Nanobody variants against a DUF6869 protein

The site on this target, a DUF6869 domain-containing protein from Arenicella xantha, posed a mixed chemical problem. A binder had to cover small helical residues and loop tryptophans while accommodating the charged side chains around them. No binding was measured here, and every structure and outcome is a prediction.

Target sequence: MAYAEGVEHDPSNEAIQEFIDVTYDEPEISWKAILEIMSRGPNERVIGALSAGPLEDIIHYHGDAFIERIEEQARNDPSFRHLLGGVWRGGSIEIWNRVIKARNYKSW

Starting nanobody: QVQLVEYGGGSVQAGGYLRLSCVASGSISIILPAGWYRQAPGKERELVASITFTGITDYADSVKGRFTISRDNAKNTVYLQMNSLKPEDTAVYYCAARTLENPVRLYWGQGTQVTVSS

Predicted structure:
Amino acid sequence: MAYAEGVEHDPSNEAIQEFIDVTYDEPEISWKAILEIMSRGPNERVIGALSAGPLEDIIHYHGDAFIERIEEQARNDPSFRHLLGGVWRGGSIEIWNRVIKARNYKSW
Amino acid sequence: QVQLVEYGGGSVQAGGYLRLSCVASGSISIILPAGWYRQAPGKERELVASITFTGITDYADSVKGRFTISRDNAKNTVYLQMNSLKPEDTAVYYCAARTLENPVRLYWGQGTQVTVSS
Repeated sequence: MAYAEGVEHDPSNEAIQEFIDVTYDEPEISWKAILEIMSRGPNERVIGALSAGPLEDIIHYHGDAFIERIEEQARNDPSFRHLLGGVWRGGSIEIWNRVIKARNYKSW
Repeated sequence: QVQLVEYGGGSVQAGGYLRLSCVASGSISIILPAGWYRQAPGKERELVASITFTGITDYADSVKGRFTISRDNAKNTVYLQMNSLKPEDTAVYYCAARTLENPVRLYWGQGTQVTVSS
């Protein structure tokens, strides 16, 4: 997953866009990549890039397919709840309301 | 150090138009999500429009169909096109954004005055 390594090591406009492009077509791959990067304890720049890029794309365009997994991950993983805090409002209202509940109504 | 600077404010007659821009300083200051807020005298600051890194937009009901937010990531710039301006749009307009420099921090510009006269 070369595109994911670009964001993890040196996030830039191009690196984030490449990750987003893959996420739009291959959200299952991107979901695994987000979780793997988060497990490595990334710095705040990487967290910002993941939140504003691929995670937001999953929520806004693939929310129906991922919302239960998002809720489960947020219940079990405080770092993932923190990551959700950077996702901006969007997508369907039903999915968005579930996301803000999953992050305990906290944003950064 | 990240700084946001607004341009394009001014005075215009009702029915007119203005285009605001917000530029992030520094070549490493990549804008993530951004928004335009406004504050009229004696009122609370309100969100007018927002845009994500990927270009997903949202608007306050009072400006839908009249205002358009856009961005040019290569220039680290966010725009607000304001059409069909009304006296009630009179306010100081602020750009706010998160950047990769410190993404947990919301950065604010100093604001630019927009005055719409009847």

Numbering is sequential along each chain, not by an antibody scheme. Each trial changed the parent, meaning the best nanobody so far. Changed residues are always the binder's, and their contact partners are the target's.

Trial 1. A34P in CDR1 and S50D in CDR2 replaced an alanine that grazed the target's Trp88 and a serine that packed against it. Predicted affinity was much lower, and no reliable pose emerged. Either a stiffened backbone or a charge beside the indole could have been responsible.

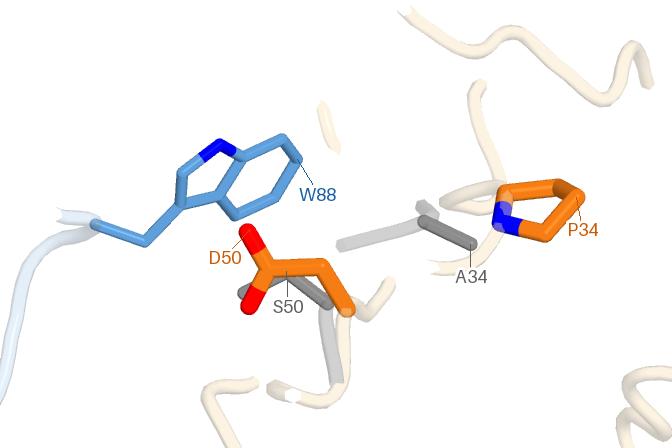
S50D and A34P overlaid on the parent's pose near Trp88, with old side chains gray, new ones orange and target residues blue. Throughout, dashed lines are the polar contacts of just the one model drawn; only those that persist from model to model count as bonds in the text.

Trial 2. L100W enlarged a CDR3 leucine that lay against the target's Pro11, Arg45 and Ala49. The calculation strongly disfavored it and could not place the binder confidently. Tryptophan may have been too bulky for that space.

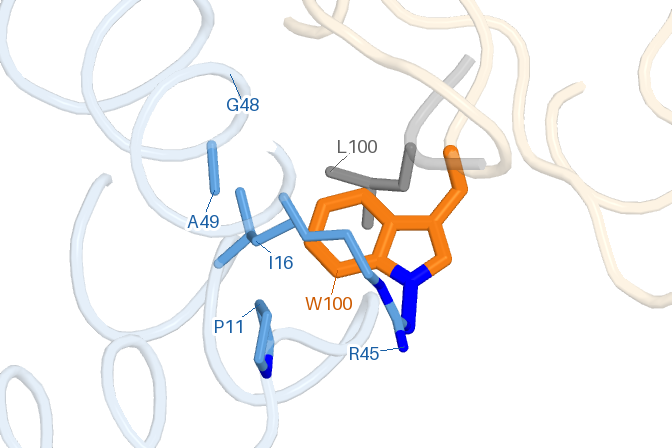
L100W with the target's Pro11, Ile16, Arg45, Gly48 and Ala49.

Trial 3. P103L removed a CDR3 proline resting on the target's Glu44, Gly48 and Trp108. This was expected to hurt badly, and the binding geometry became uncertain. Proline probably both shaped the loop and fitted close to the helix.

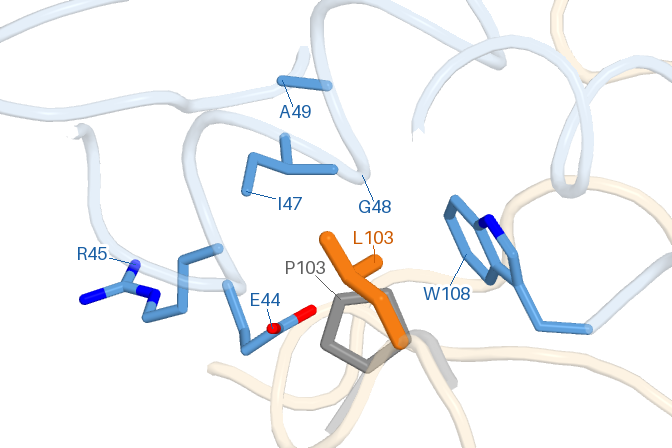
P103L overlaid on the parent's pose near the target's Glu44, Gly48 and Trp108.

Trial 4. L32A shortened a CDR1 leucine covering the target's Gly48 and Ala52, while V104I extended a CDR3 valine touching Trp108. Predicted affinity fell steeply, with no dependable pose. Lost helix coverage was a plausible cause, though the changes were not separated.

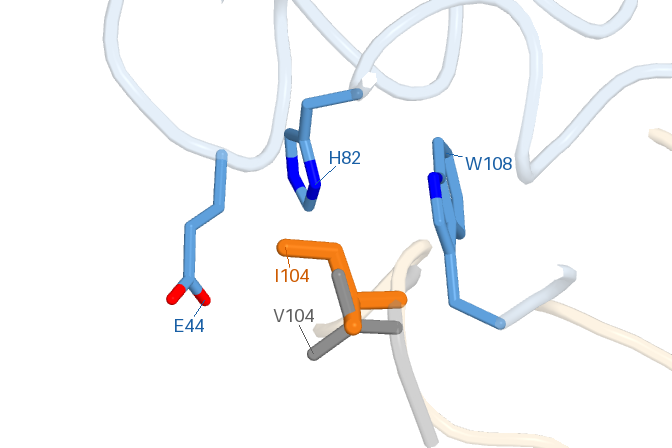
V104I with the target's Glu44, His82 and Trp108.

Trial 5. R98I replaced a CDR3 arginine that packed on the target's Trp108 and hydrogen-bonded to its backbone. The change was heavily disfavored by the calculation, leaving the complex poorly defined. Isoleucine lacks arginine's reach and side-chain donors, which may explain the loss.

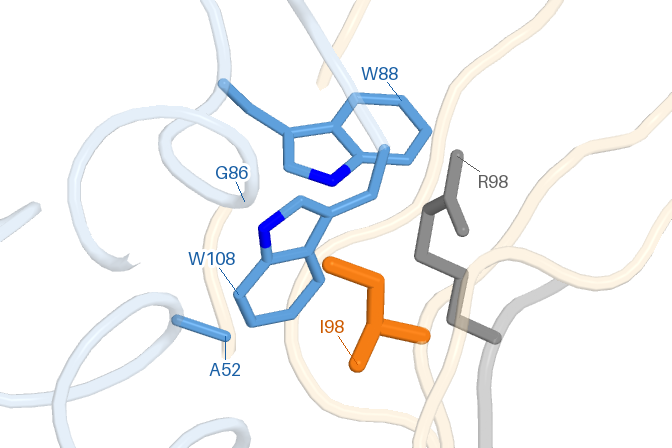
R98I with the target's Ala52, Gly86, Trp88 and Trp108.

Trial 6. L32Y and G35L enlarged two CDR1 residues, the leucine over the target's Gly48 and Ala52 and a glycine just brushing Trp88. Together they were expected to hurt greatly. No credible pose was found, and crowding at either position was possible.

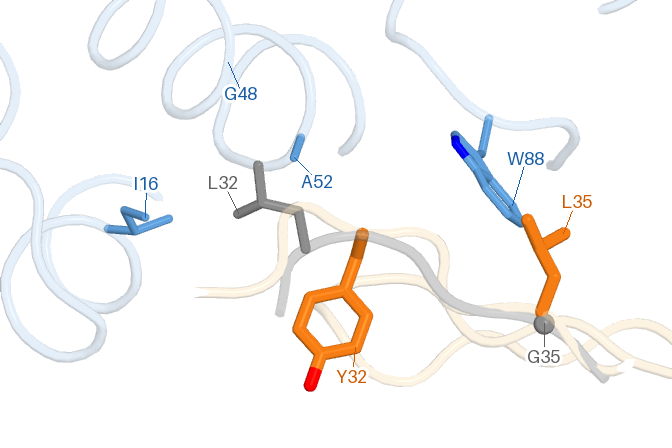
L32Y and G35L overlaid on the parent's pose near the target's Ile16, Gly48, Ala52 and Trp88.

Trial 7. P103Y put an aromatic ring in place of the proline against the target's Glu44, Gly48 and Trp108. Predicted affinity was far lower, again without a trustworthy pose. As with leucine, a larger residue lacking proline's constraint seemed to fit poorly.

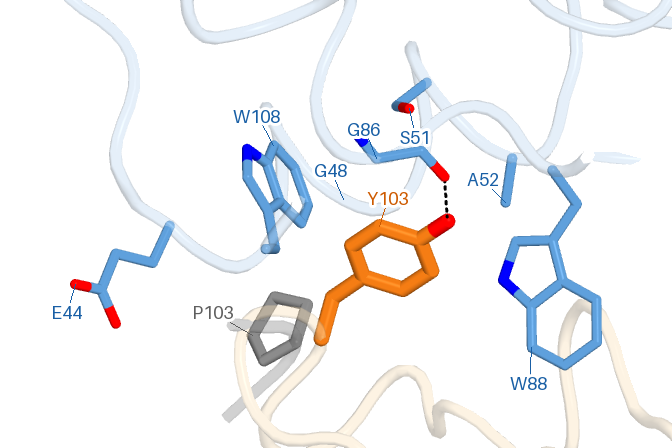
P103Y with target residues including Glu44, Gly48, Trp88 and Trp108.

Trial 8. P33L replaced the CDR1 proline on the target's Trp88, and P103W replaced the proline over Glu44, Gly48 and Trp108. The calculation sharply disfavored the pair and left its placement unresolved. The earlier results at position 103 made tryptophan the likelier cause.

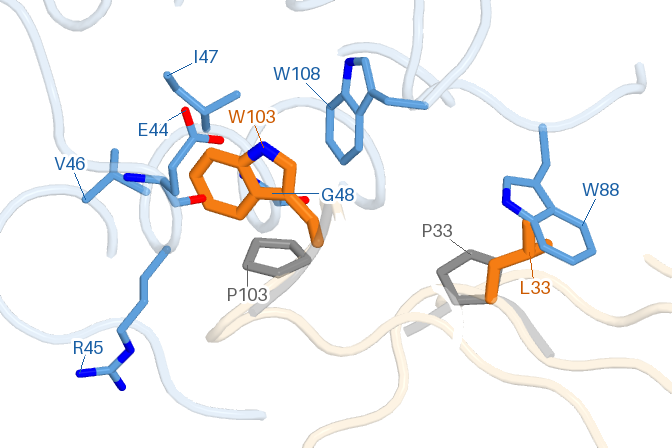
P103W and P33L overlaid on the parent's pose near the target's Glu44, Gly48, Trp88 and Trp108.

Trial 9. P33V altered the proline beside the target's Trp88, and L100W the leucine against Pro11, Arg45 and Ala49. The combination was expected to hurt severely and gave no reliable complex. L100W had done the same alone, so little was learned about valine.

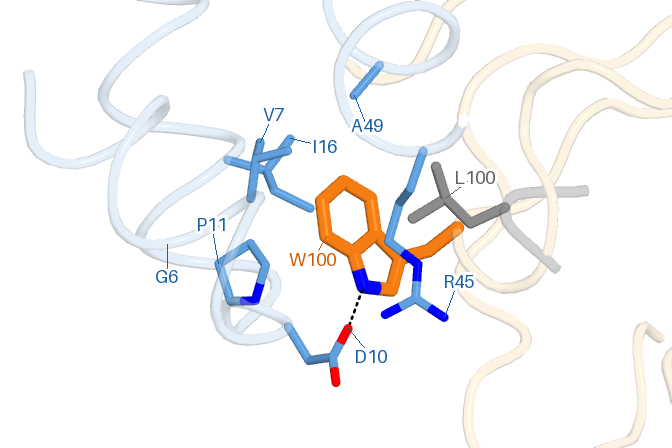
L100W with target residues including Pro11, Ile16, Arg45 and Ala49.

Trial 10. T52N changed a CDR2 threonine touching the target's Glu56, and V104Y the valine touching Trp108. Predicted affinity was higher, and this variant became the parent. The binder's Asn52 hydrogen-bonded to Glu56, while its Tyr104 packed on Glu44, His82 and Trp108 and hydrogen-bonded to His82. Both seemed to reach polar partners that the shorter residues had missed, so neither could take sole credit.

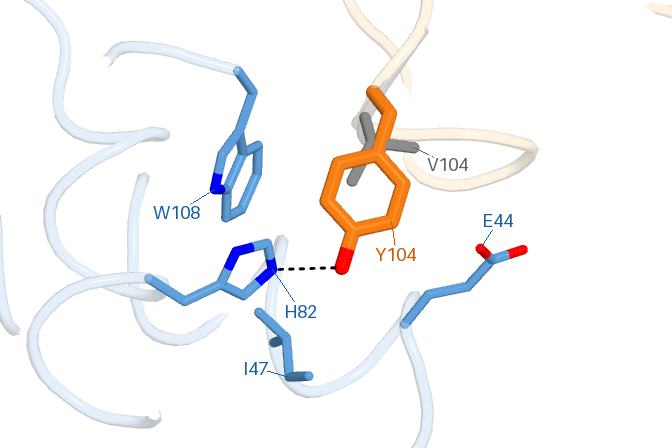
V104Y with the target's Glu44, Ile47, His82 and Trp108.

Trial 11. L32P replaced the leucine on the target's Gly48 and Ala52, and N102G a CDR3 asparagine in marginal contact with Glu44. The calculation strongly disfavored them, and no pose was convincing. Lost packing or altered loop shapes could have been the reason.

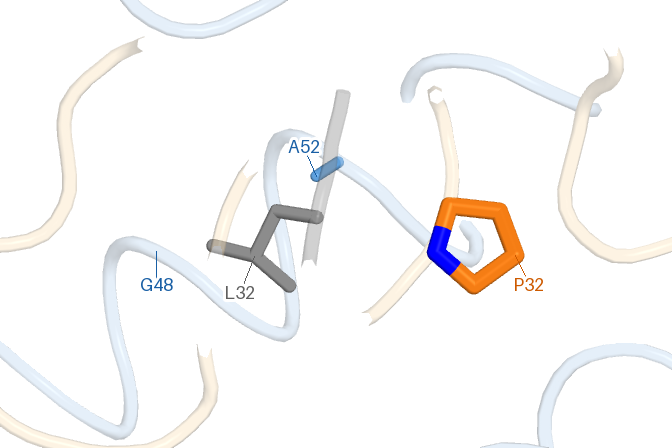
L32P with the target's Gly48 and Ala52.

Trial 12. P33D introduced an acid in place of the proline against the target's Trp88. Predicted affinity rose greatly, and the change was carried forward. Asp33 packed on the target's Ala52 and Trp88, despite lying near the like-charged Glu56. The binder's Asn52 gained hydrogen bonds to Asp57 and the Ala52 backbone, and its Phe53 formed a backbone-to-backbone bond with Ala52. Its Ile30 lost Ser12 and Asn13, and framework Asn73 lost its bond to Asn13. Removing proline may have let the loops settle differently; the contacts did not show why an acid should suit.

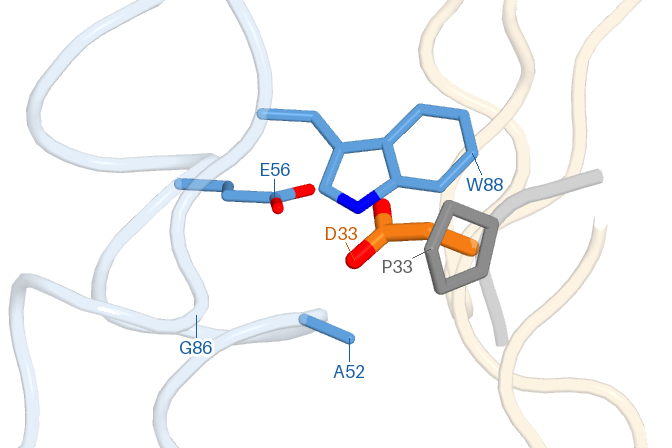
P33D with the target's Ala52, Glu56, Gly86 and Trp88.

Trial 13. F53Y added a hydroxyl to the CDR2 phenylalanine, which then packed on the target's Ala49 and Ala52 and shared a backbone hydrogen bond with Ala52. This was expected to hurt considerably. Tyr53 lay on Ile20 instead, and the binder's Asp33 and Asn52 lost their Ala52 contacts. The hydroxyl was perhaps hard to bury on that nonpolar patch.

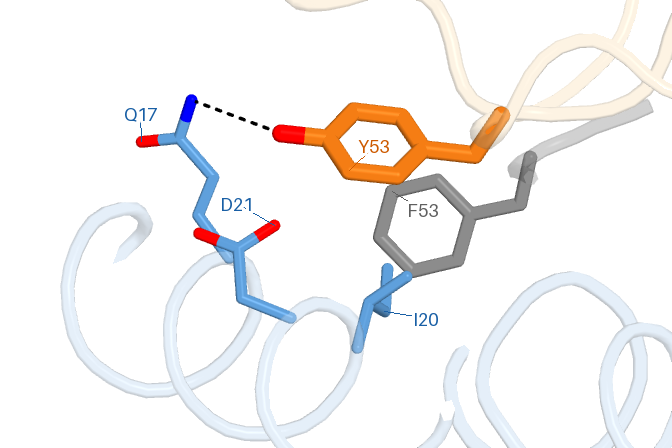
F53Y near the target's Gln17, Ile20 and Asp21, with the old binder overlaid on the new pose.

Trial 14. In CDR2, T54P replaced a threonine that touched the target's Ile20 and hydrogen-bonded to Asp57, and I56L an isoleucine on Asp57, His60 and Tyr61. Predicted affinity dropped sharply. The binder shifted, with its Pro54 keeping only Ile20, its Leu56 only His60, and its Asn52 losing bonds to Ala52 and Asp57. Proline may have distorted the loop, though its effect was not isolated.

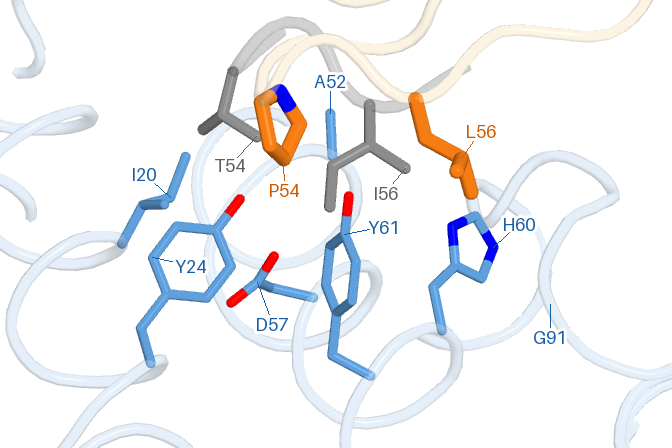
T54P and I56L with target residues including Ile20, Asp57, His60 and Tyr61.

Trial 15. L32M changed the leucine on the target's Gly48 and Ala52, and L100F the leucine now resting on Arg45. The pair was heavily disfavored by the calculation. Met32 kept both contacts, but Phe100 traded Arg45 for Ala49, and the binder's Phe53 lost its bond to Ala52. New contacts with Arg89 and Gly86 did not compensate. As with tryptophan, aromatic bulk at position 100 was a plausible cause.

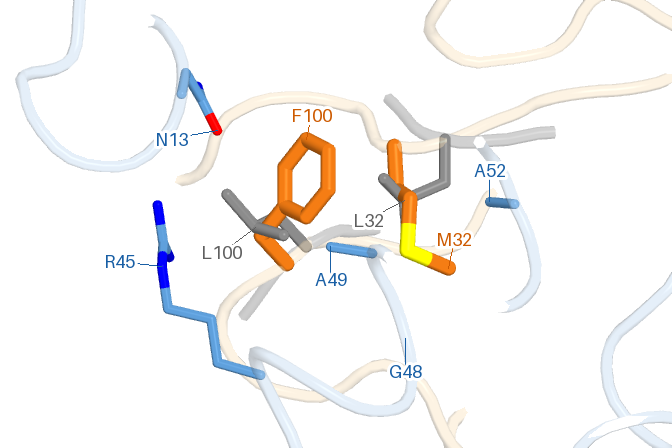
L32M and L100F with the target's Asn13, Arg45, Gly48, Ala49 and Ala52.

Trial 16. N52Y replaced the asparagine bonded to the target's Ala52, Glu56 and Asp57, and Y104L the tyrosine on Glu44, His82 and Trp108. Predicted affinity was much lower. The pose moved, leaving Tyr52 against Glu56 and His60, and Leu104 against Glu44 and Trp108. Both positions lost their hydrogen bonds, which packing apparently could not replace.

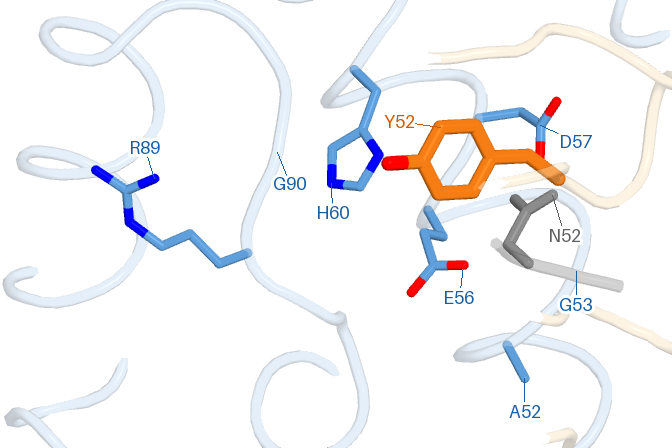
N52Y with target residues including Ala52, Glu56, Asp57 and His60.

Trial 17. I56L alone replaced the isoleucine against the target's Asp57, His60 and Tyr61. It was expected to hurt, though less than when paired with T54P. Leucine kept all three partners, but the binder's Asn52 lost its hydrogen bond to Glu56. Isoleucine's branching may have positioned CDR2 better.

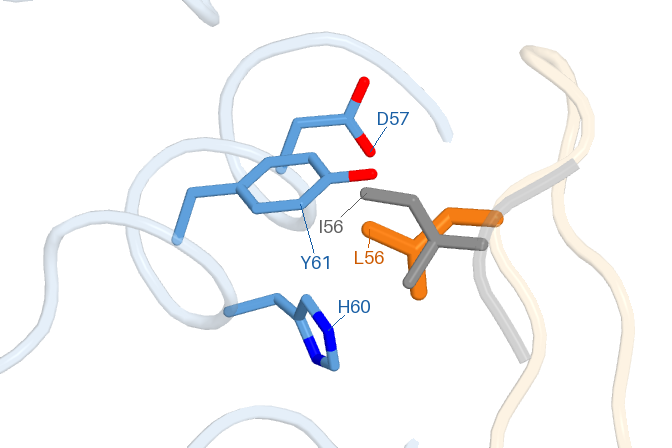
I56L with the target's Asp57, His60 and Tyr61.

Trial 18. T54G removed the side chain that touched the target's Ile20 and bonded to Asp57, while T99V changed a CDR3 threonine with no lasting target contact. The calculation favored the pair, and both were kept. Gly54 only skimmed Ile20 and Asp57, and Val99 still made no stable contact. The binder's Ile30 regained Ser12 and Asn13, and its Phe53 regained Asn13, while the backbone bonds to Ala52 disappeared. Glycine may have relaxed the turn, or valine may have acted within the nanobody; the contacts did not settle this.

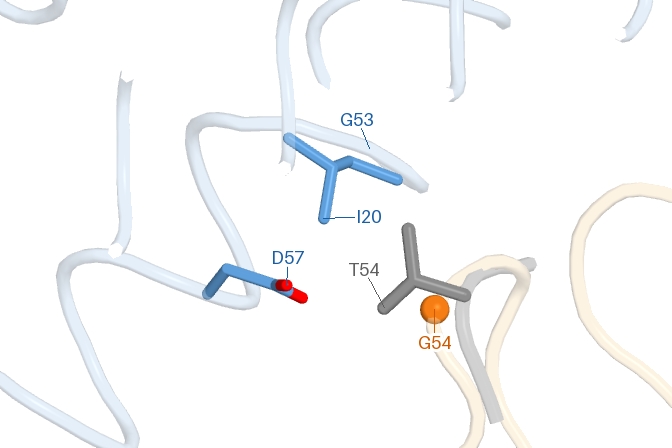
T54G with the target's Ile20, Gly53 and Asp57.

That variant was the best overall, carrying P33D, T52N, T54G, T99V and V104Y. Its modelled interface was confident, and its predicted affinity was far higher than the starting nanobody's.

Final nanobody: QVQLVEYGGGSVQAGGYLRLSCVASGSISIILDAGWYRQAPGKERELVASINFGGITDYADSVKGRFTISRDNAKNTVYLQMNSLKPEDTAVYYCAARVLENPYRLYWGQGTQVTVSS

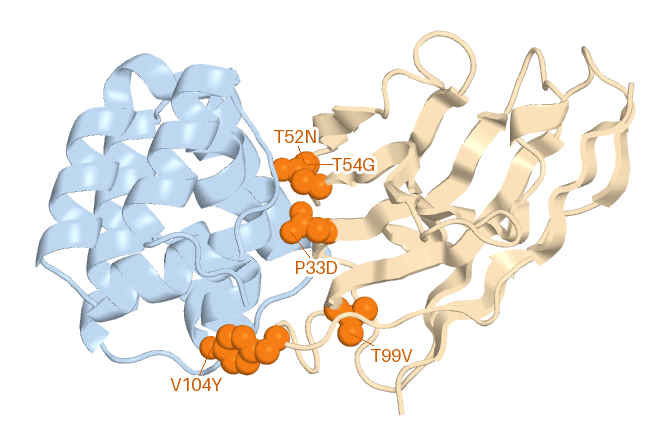
The final complex, with the target pale blue, the binder pale orange and changed side chains as orange spheres.

For this target, the predictions favored closely fitting nonpolar residues along the helices: the binder's Leu32 over Gly48 and Ala52, Pro103 over Glu44 and Gly48, Leu100 against Pro11 and Arg45, Phe53 across Asn13, Ile16, Gln17 and Ile20, and Ile56 on Asp57, His60 and Tyr61. Polar target residues were met by the binder's Asn52, bonded to Glu56 and Asp57, and its Tyr104, bonded to His82 while covering Trp108. The binder's Asp58 kept an untested salt bridge to Arg89. Beside the target's Trp88, aspartate was strongly favored over proline at binder position 33.

The predictions argued against aromatics at binder position 100, larger replacements for Pro103, a hydroxyl on Phe53, leucine at 56 and isoleucine at 98. Every replacement of Leu32 was also disfavored, although each came with a second change.